The target is an acylphosphatase from Verrucomicrobiota, possibly one domain of the full protein. The binding site is a largely helical surface, rich in glutamate, that includes a short stretch of loop. The binder is a 113-residue nanobody (VHH).

Target sequence: MSEQKIETEVWFSGLVQGVGFRYETLKVAKGYEVTGFVENLSDGRVHLLAQGDPTETKEFVEAVGERLSDYIRDTQQQSHPCESSLGSFQIRR

Starting nanobody sequence: DVQLVESGGGLVQPGGSLRLSCAASESYIRYLPMAWYRQGPGEQRELVAVIRIRDRTEYADSVKGRFTISRDNAKNMVYLLMSNLRPEDTAVYYCNRNNRGPWGQGTQVTVSS

Numbering is sequential along each chain and follows no antibody scheme. All structures and binding effects described here are predicted by computation and have not been measured. Each variant is built from, and compared with, the best design so far, termed the template. Substitutions always refer to the binder.

The first variant, I53L, alters a CDR2 isoleucine that packs against target E59, E62 and A63. Computed against the starting template, the outcome is positive for binding. L53 lies against target E62, A63 and E66. Because leucine branches farther from the backbone, it may fit better over the small alanine and the aliphatic stems of the glutamates. I53L is carried forward.

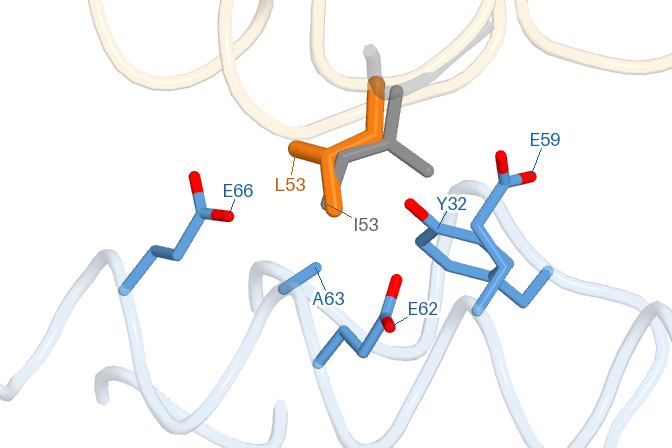
I53L near target E59, E62, A63 and E66, with the old side chain in gray, the new one in orange and target residues in blue. The close-ups each come from a single predicted structure, whose polar contacts are dashed; a bond that most other predictions lack is treated as absent in the text.

L53A/R56M/N98S replaces that leucine, the CDR2 arginine that forms salt bridges with target E59 and E62, and the CDR3 asparagine that hydrogen-bonds to the target G31 backbone. By prediction, it is a large loss for binding. No reliable pose emerges. Reduced packing, lost charge and a shorter hydrogen-bonding side chain could each contribute.

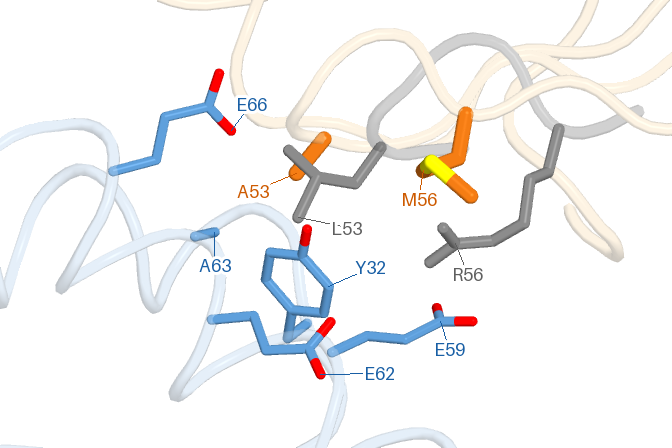
L53A and R56M, with target E59, E62, A63 and E66.

Y28W/P33T/R54N changes two CDR1 residues, Y28 against target K27 and P33 against target G31 and Y32, together with R54 of CDR2, which pairs with target E66. The predicted result is a major setback. The binder cannot be placed with confidence. Asparagine cannot preserve the salt bridge, and threonine may loosen a loop that proline restrains.

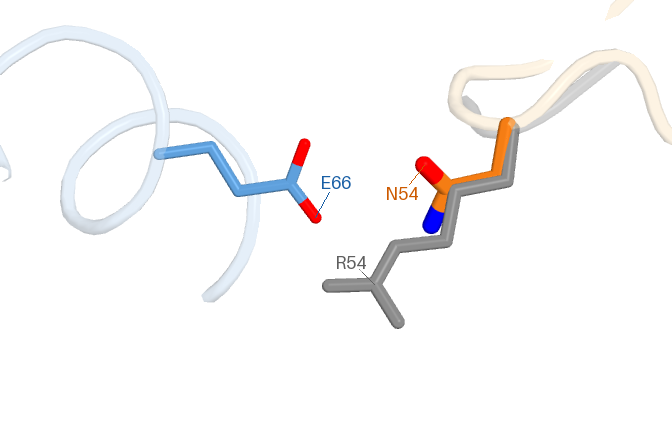
R54N and target E66, with the variant laid onto the template's pose.

P33N/L53P/N98S alters the proline beside target G31 and Y32, the leucine on the target helix and the asparagine bonded to target G31. Computationally, this binder compares very unfavorably with the template, and its binding mode is unresolved. Removing proline from one loop and adding it to another may distort both.

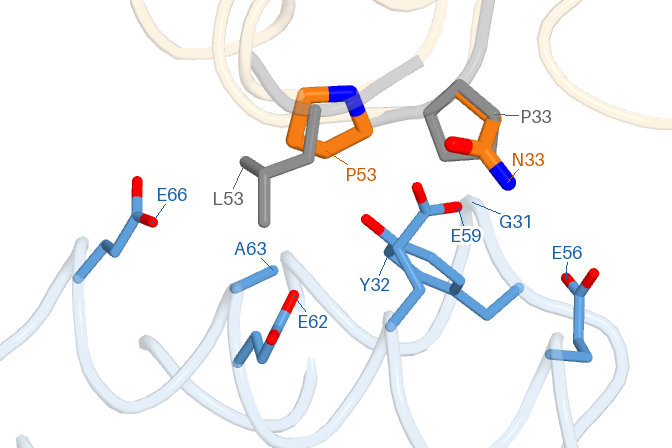
L53P and P33N near target G31, Y32, E62, A63 and E66, superimposed on the template's pose.

L32T/P33L/R97W involves L32, which rests on target V28 and G31, the adjacent P33, and R97 of CDR3, which grazes target K30 and G31. The expected effect on affinity is strongly detrimental. No dependable complex is obtained. Threonine offers less nonpolar surface to target V28, while the larger residues at 33 and 97 may crowd the region around target G31.

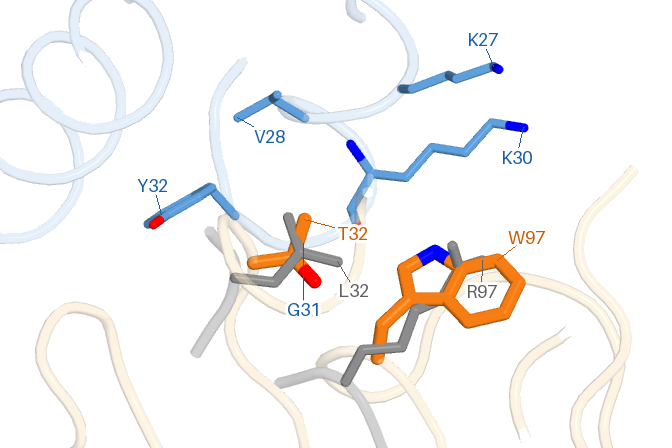
L32T and R97W, with target V28, K30, G31 and Y32.

R54E reverses the charge of the residue paired with target E66. The binder with R54E is predicted to be far weaker than the template and has no well-defined pose. Here the loss belongs to a single substitution. The likely cause is that a salt bridge gives way to repulsion from an acidic helix.

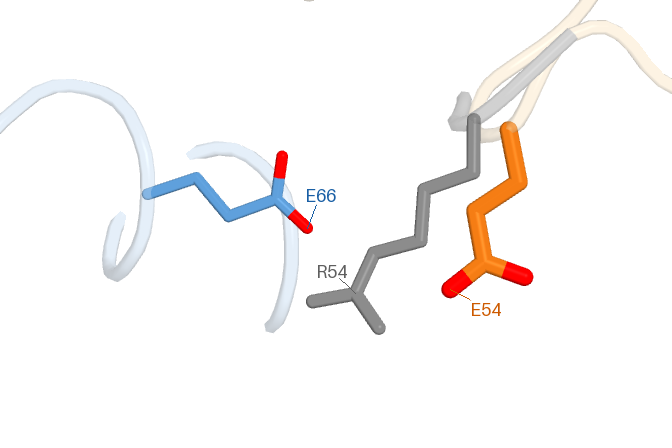
R54E beside target E66.

Y28H exchanges the tyrosine lying against target K27 for a smaller ring. Relative to the template, computed binding is essentially flat. H28 keeps the contact with target K27, and binder E26 gains a salt bridge to the same lysine. This contact apparently does not require tyrosine. The template is retained.

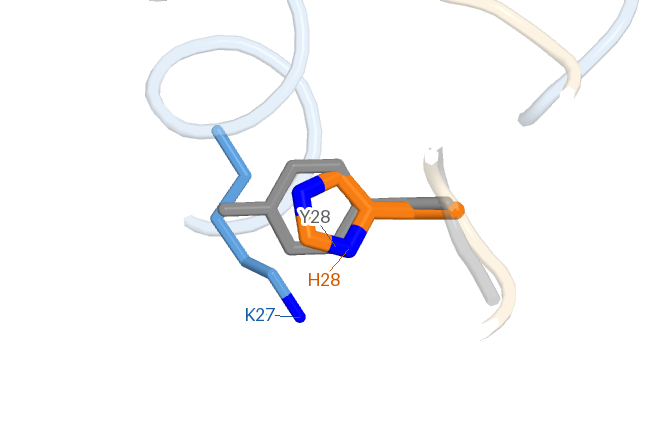
Y28H beside target K27.

L53V/N98D/R100Y changes L53, N98 and R100, a CDR3 residue that hydrogen-bonds to the backbone of target K30 and Y32 and packs along target G31, Y32 and E33. In the model, this is a severe loss for binding, with no trustworthy pose. CDR3 becomes more negative next to target E33 and E56, which is plausibly unfavorable, and valine shortens the reach of position 53.

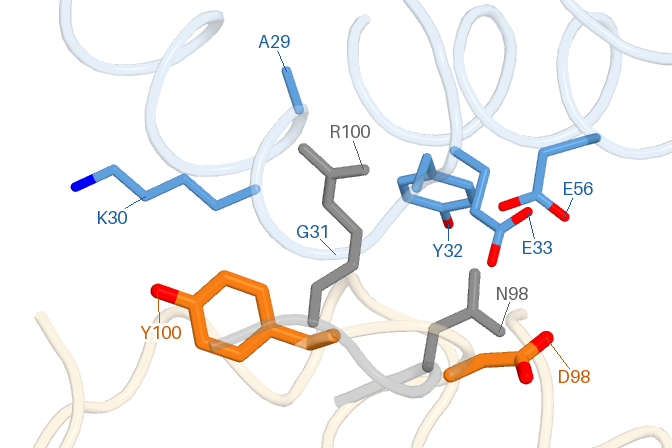
R100Y and N98D near target K30, G31, Y32, E33 and E56, overlaid on the template's pose.

L32G/R52L/R56Y removes the side chain resting on target V28 and G31 and replaces two CDR2 arginines, R52 paired with target E56 and E59, and R56 with target E59 and E62. In summary, the prediction is a large setback. The binder's position is undetermined. Losing both charges probably weakens attraction to the acidic helix, although the glycine may also matter.

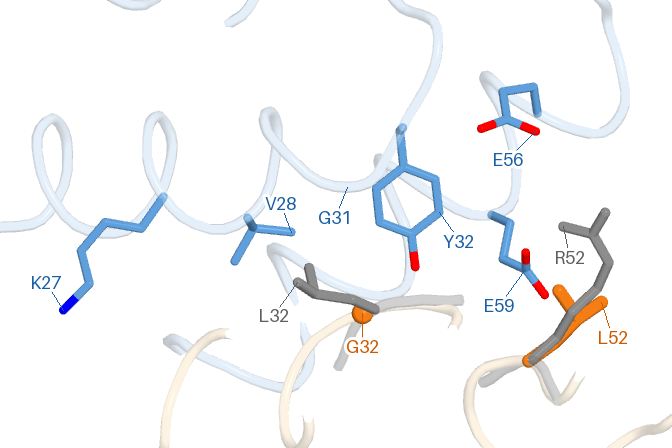
R52L and L32G near target V28, G31, E56 and E59, laid onto the template's pose.

Y28W/P33W/R97Y places large aromatics at positions that touch target K27, target G31 and Y32, and target K30 and G31, respectively. Computationally, the variant binds much less favorably than the template. No convincing arrangement is found. Tryptophan may be too large for the space that proline occupies, but its effect is not isolated.

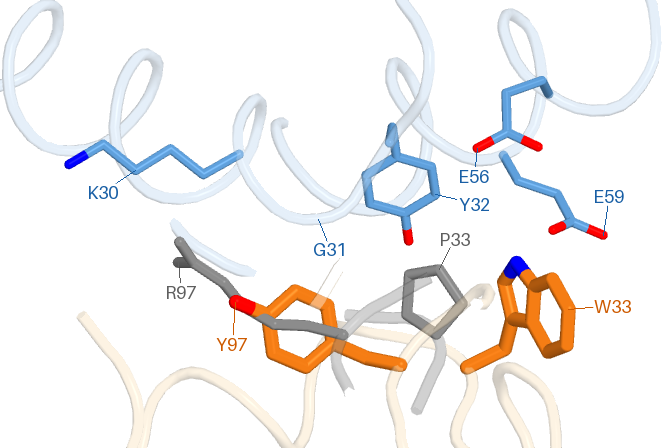
P33W and R97Y, with target K30, G31, Y32, E56 and E59.

L53H/R54L/R97P alters the leucine on target E62, A63 and E66, the arginine paired with target E66 and the arginine at the edge of target K30 and G31. The predicted effect on affinity is detrimental. H53 contacts target A63 and hydrogen-bonds to target E66, L54 has no persistent partner, and P97 only brushes target G31. Binder D1 gains a salt bridge to target K30. These new polar contacts seem insufficient to offset the lost leucine packing and arginine charge.

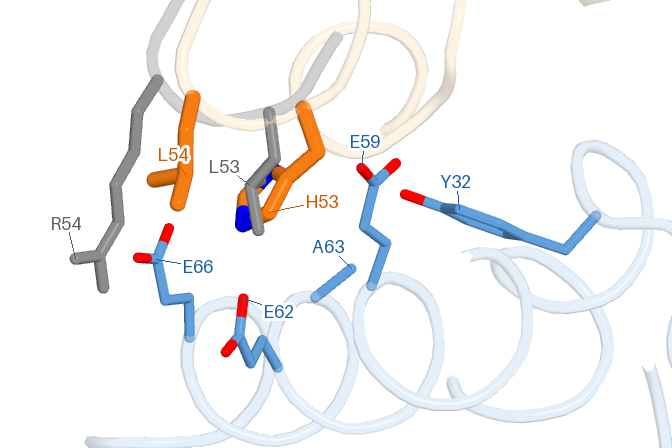
L53H and R54L, with target E59, E62, A63 and E66.

P33A/L53T/N98G puts smaller residues in place of the proline on target G31 and Y32, the leucine on the helix and the asparagine bonded to target G31. This binder is modelled as much weaker than the template, and its docking is uncertain. All three loops may lose surface complementarity, and glycine has no side chain to supply the hydrogen bond.

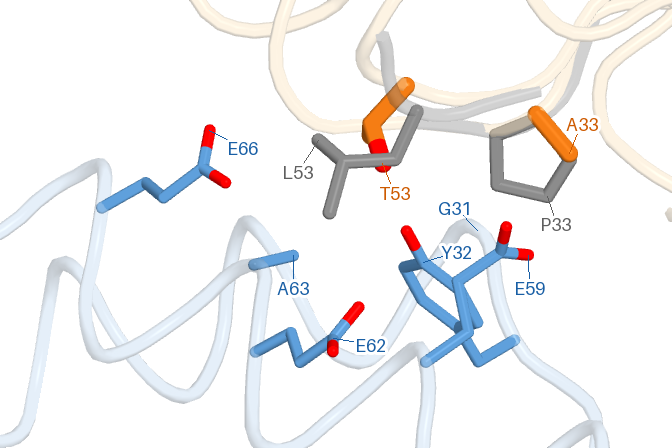
L53T and P33A near target G31, Y32, E62, A63 and E66, superimposed on the template's pose.

Y31D/L53D/N98T changes L53, N98 and the CDR1 residue Y31, which packs against target E66 and R67 and makes a backbone hydrogen bond with target Y32. The computed outcome against the template is strongly negative for binding. No pose can be assigned reliably. The aspartates would replace packing surface with negative charge close to target E62 and E66, a likely source of repulsion.

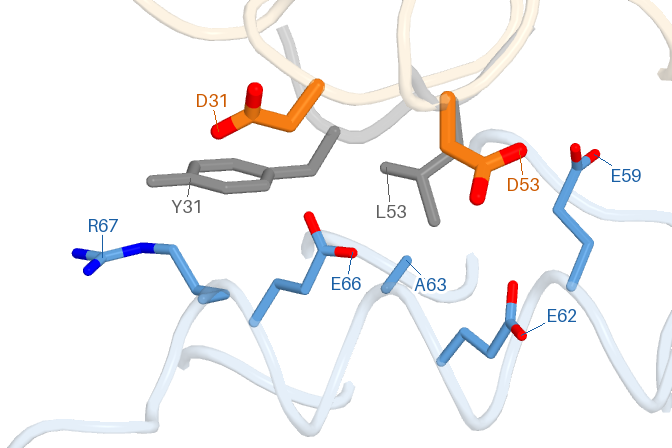
Y31D and L53D near target E62, A63, E66 and R67, overlaid on the template's pose.

L32A/L53I/G101S trims the leucine on target V28 and G31, restores isoleucine on the target helix and alters a CDR3 glycine with no lasting target contact. As modelled, it is a loss for binding. A32 only skims target G31 and Y32, I53 contacts target E62 and A63 but not E66, and S101 remains unengaged. Binder Y28 gains packing and a hydrogen bond with target E24. The reversal of I53L and the uncovering of target V28 are the probable costs.

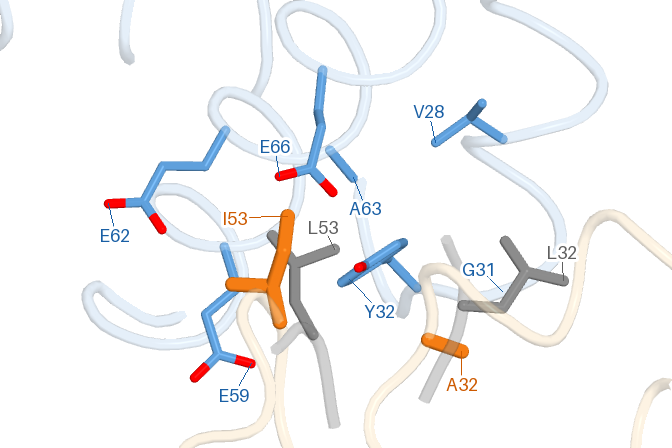
L53I and L32A, with target V28, G31, E62, A63 and E66.

Y28R/Y31L/L53T replaces the tyrosine on target K27, the tyrosine on target E66 and R67, and the leucine over target A63. The prediction amounts to a major setback, and the complex is poorly defined. Arginine would bring like charge to target K27, while the other substitutions offer less surface to the helix.

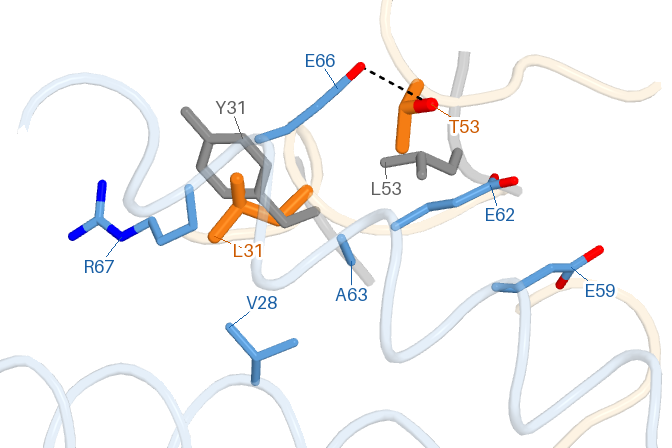
L53T and Y31L, with target E62, A63, E66 and R67.

Y31W/R97L/R100K alters the ring on target E66 and R67, the arginine grazing target K30 and G31, and the arginine bonded to the backbone of target K30 and Y32. Computationally, this binder compares very favorably with the template. W31 retains the tyrosine's contacts, and L97 has no stable partner. K100 lies along target K30 through E33 and forms a salt bridge with target E33, while binder L53 loses contact with target E66. A broader ring, the new salt bridge and removal of a positive charge near target K30 could all help, but their contributions cannot be separated. All three substitutions enter the template.

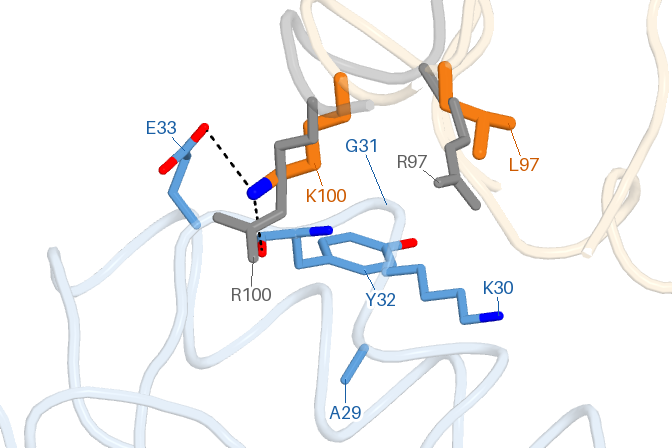
R100K and R97L, with target K30, G31, Y32 and E33.

Y28F/W31Y/L32Y changes the CDR1 residues that contact target K27, target E66 and R67, and target V28 and G31, respectively. The expected effect on affinity is detrimental. F28 reaches target K27, V28 and R67, and Y31 keeps the tryptophan's partners. Binder Y32 covers target V28 and G31 and hydrogen-bonds to the target K27 backbone. Elsewhere, binder R56 gains a salt bridge to target E62, binder R52 loses one to target E56, and some packing shifts. The contacts do not clearly explain the decline, though the smaller ring at 31 is a candidate.

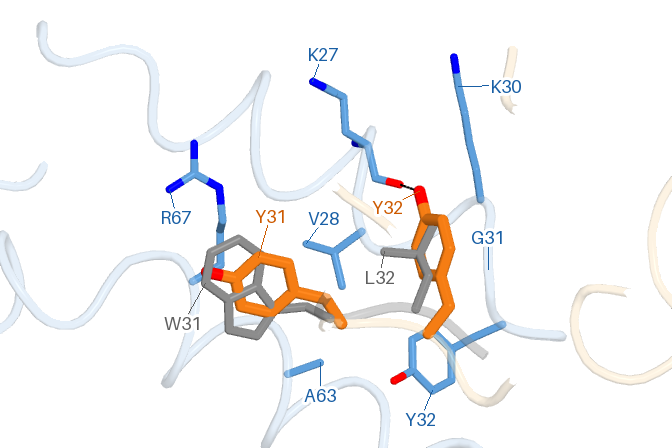
W31Y and L32Y, with target K27, V28, G31 and R67.

Y28F/L32Y/L97I again alters the residues on target K27 and on target V28 and G31, this time keeping W31 and changing the unengaged L97. The binder is predicted to be stronger than the template. F28 and binder Y32 make the same contacts as in the preceding variant, and I97 lightly touches target G31. Binder N98 gains hydrogen bonds to target E56 and the G31 backbone, and binder R56 pairs with target E62, while binder P33, L53 and K100 each lose some packing. Fuller aromatic coverage around target V28 may be beneficial. The contrast with the preceding variant suggests that W31 matters, although position 97 also differs. This variant becomes the template.

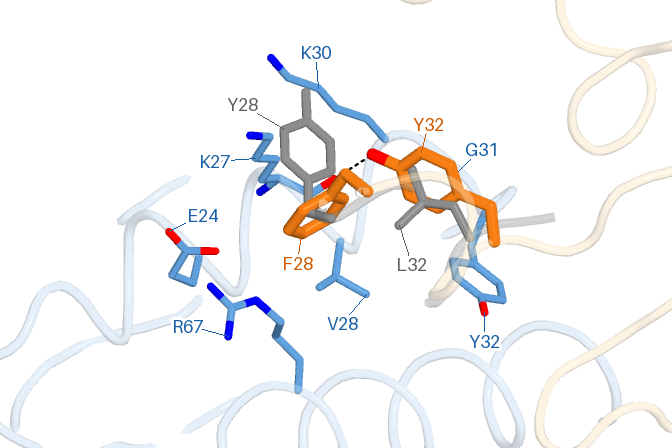
L32Y and Y28F, with target K27, V28, G31 and R67.

W31Y/L53T/I97R replaces the tryptophan on target E66 and R67, the leucine on target E62, A63 and E66, and the isoleucine near target G31. Computed against the template, it is strongly negative for binding, and no credible pose remains. Reduced packing on the helix and renewed positive charge near target K30 are plausible causes. The template is retained.

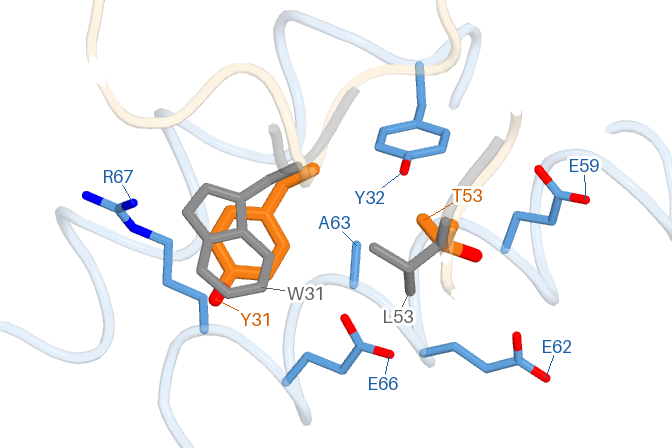
W31Y and L53T, with target E62, A63, E66 and R67.

The best design overall carries Y28F/Y31W/L32Y/I53L/R97I/R100K relative to the starting nanobody. It is predicted to bind far better than the start, with a confidently modelled interface.

Final nanobody sequence: DVQLVESGGGLVQPGGSLRLSCAASESFIRWYPMAWYRQGPGEQRELVAVIRLRDRTEYADSVKGRFTISRDNAKNMVYLLMSNLRPEDTAVYYCNINNKGPWGQGTQVTVSS

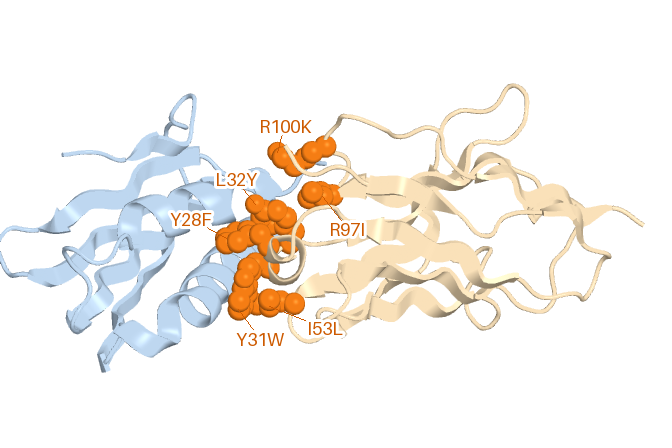
The final complex, with the target in pale blue, the binder in pale orange and side chains that differ from the start as orange spheres.

Against this target, the predictions favor an aromatic CDR1, a basic CDR2 built around a leucine, and a CDR3 with polar contacts to the target loop. In CDR1, the preferred combination is F28 on target K27, V28 and R67, W31 on target E66 and R67, and Y32 over target V28 and G31, followed by P33 against target Y32. In CDR2, leucine is favored over isoleucine at 53, above target A63. R54 and R56 supply salt bridges to the acidic helix around target E62 and E66, and R52 packs against target E59. In CDR3, the favored set is an aliphatic residue at 97, N98 bonded to target G31 and E56, and K100 paired with target E33.

The clearest feature to avoid is negative charge at binder position 54. Predicted binding also falls in every variant that replaces P33, L53, N98 or a CDR2 arginine, or that shrinks position 32. Apart from R54E, those substitutions occur only in combination, so the individual requirements remain inferences.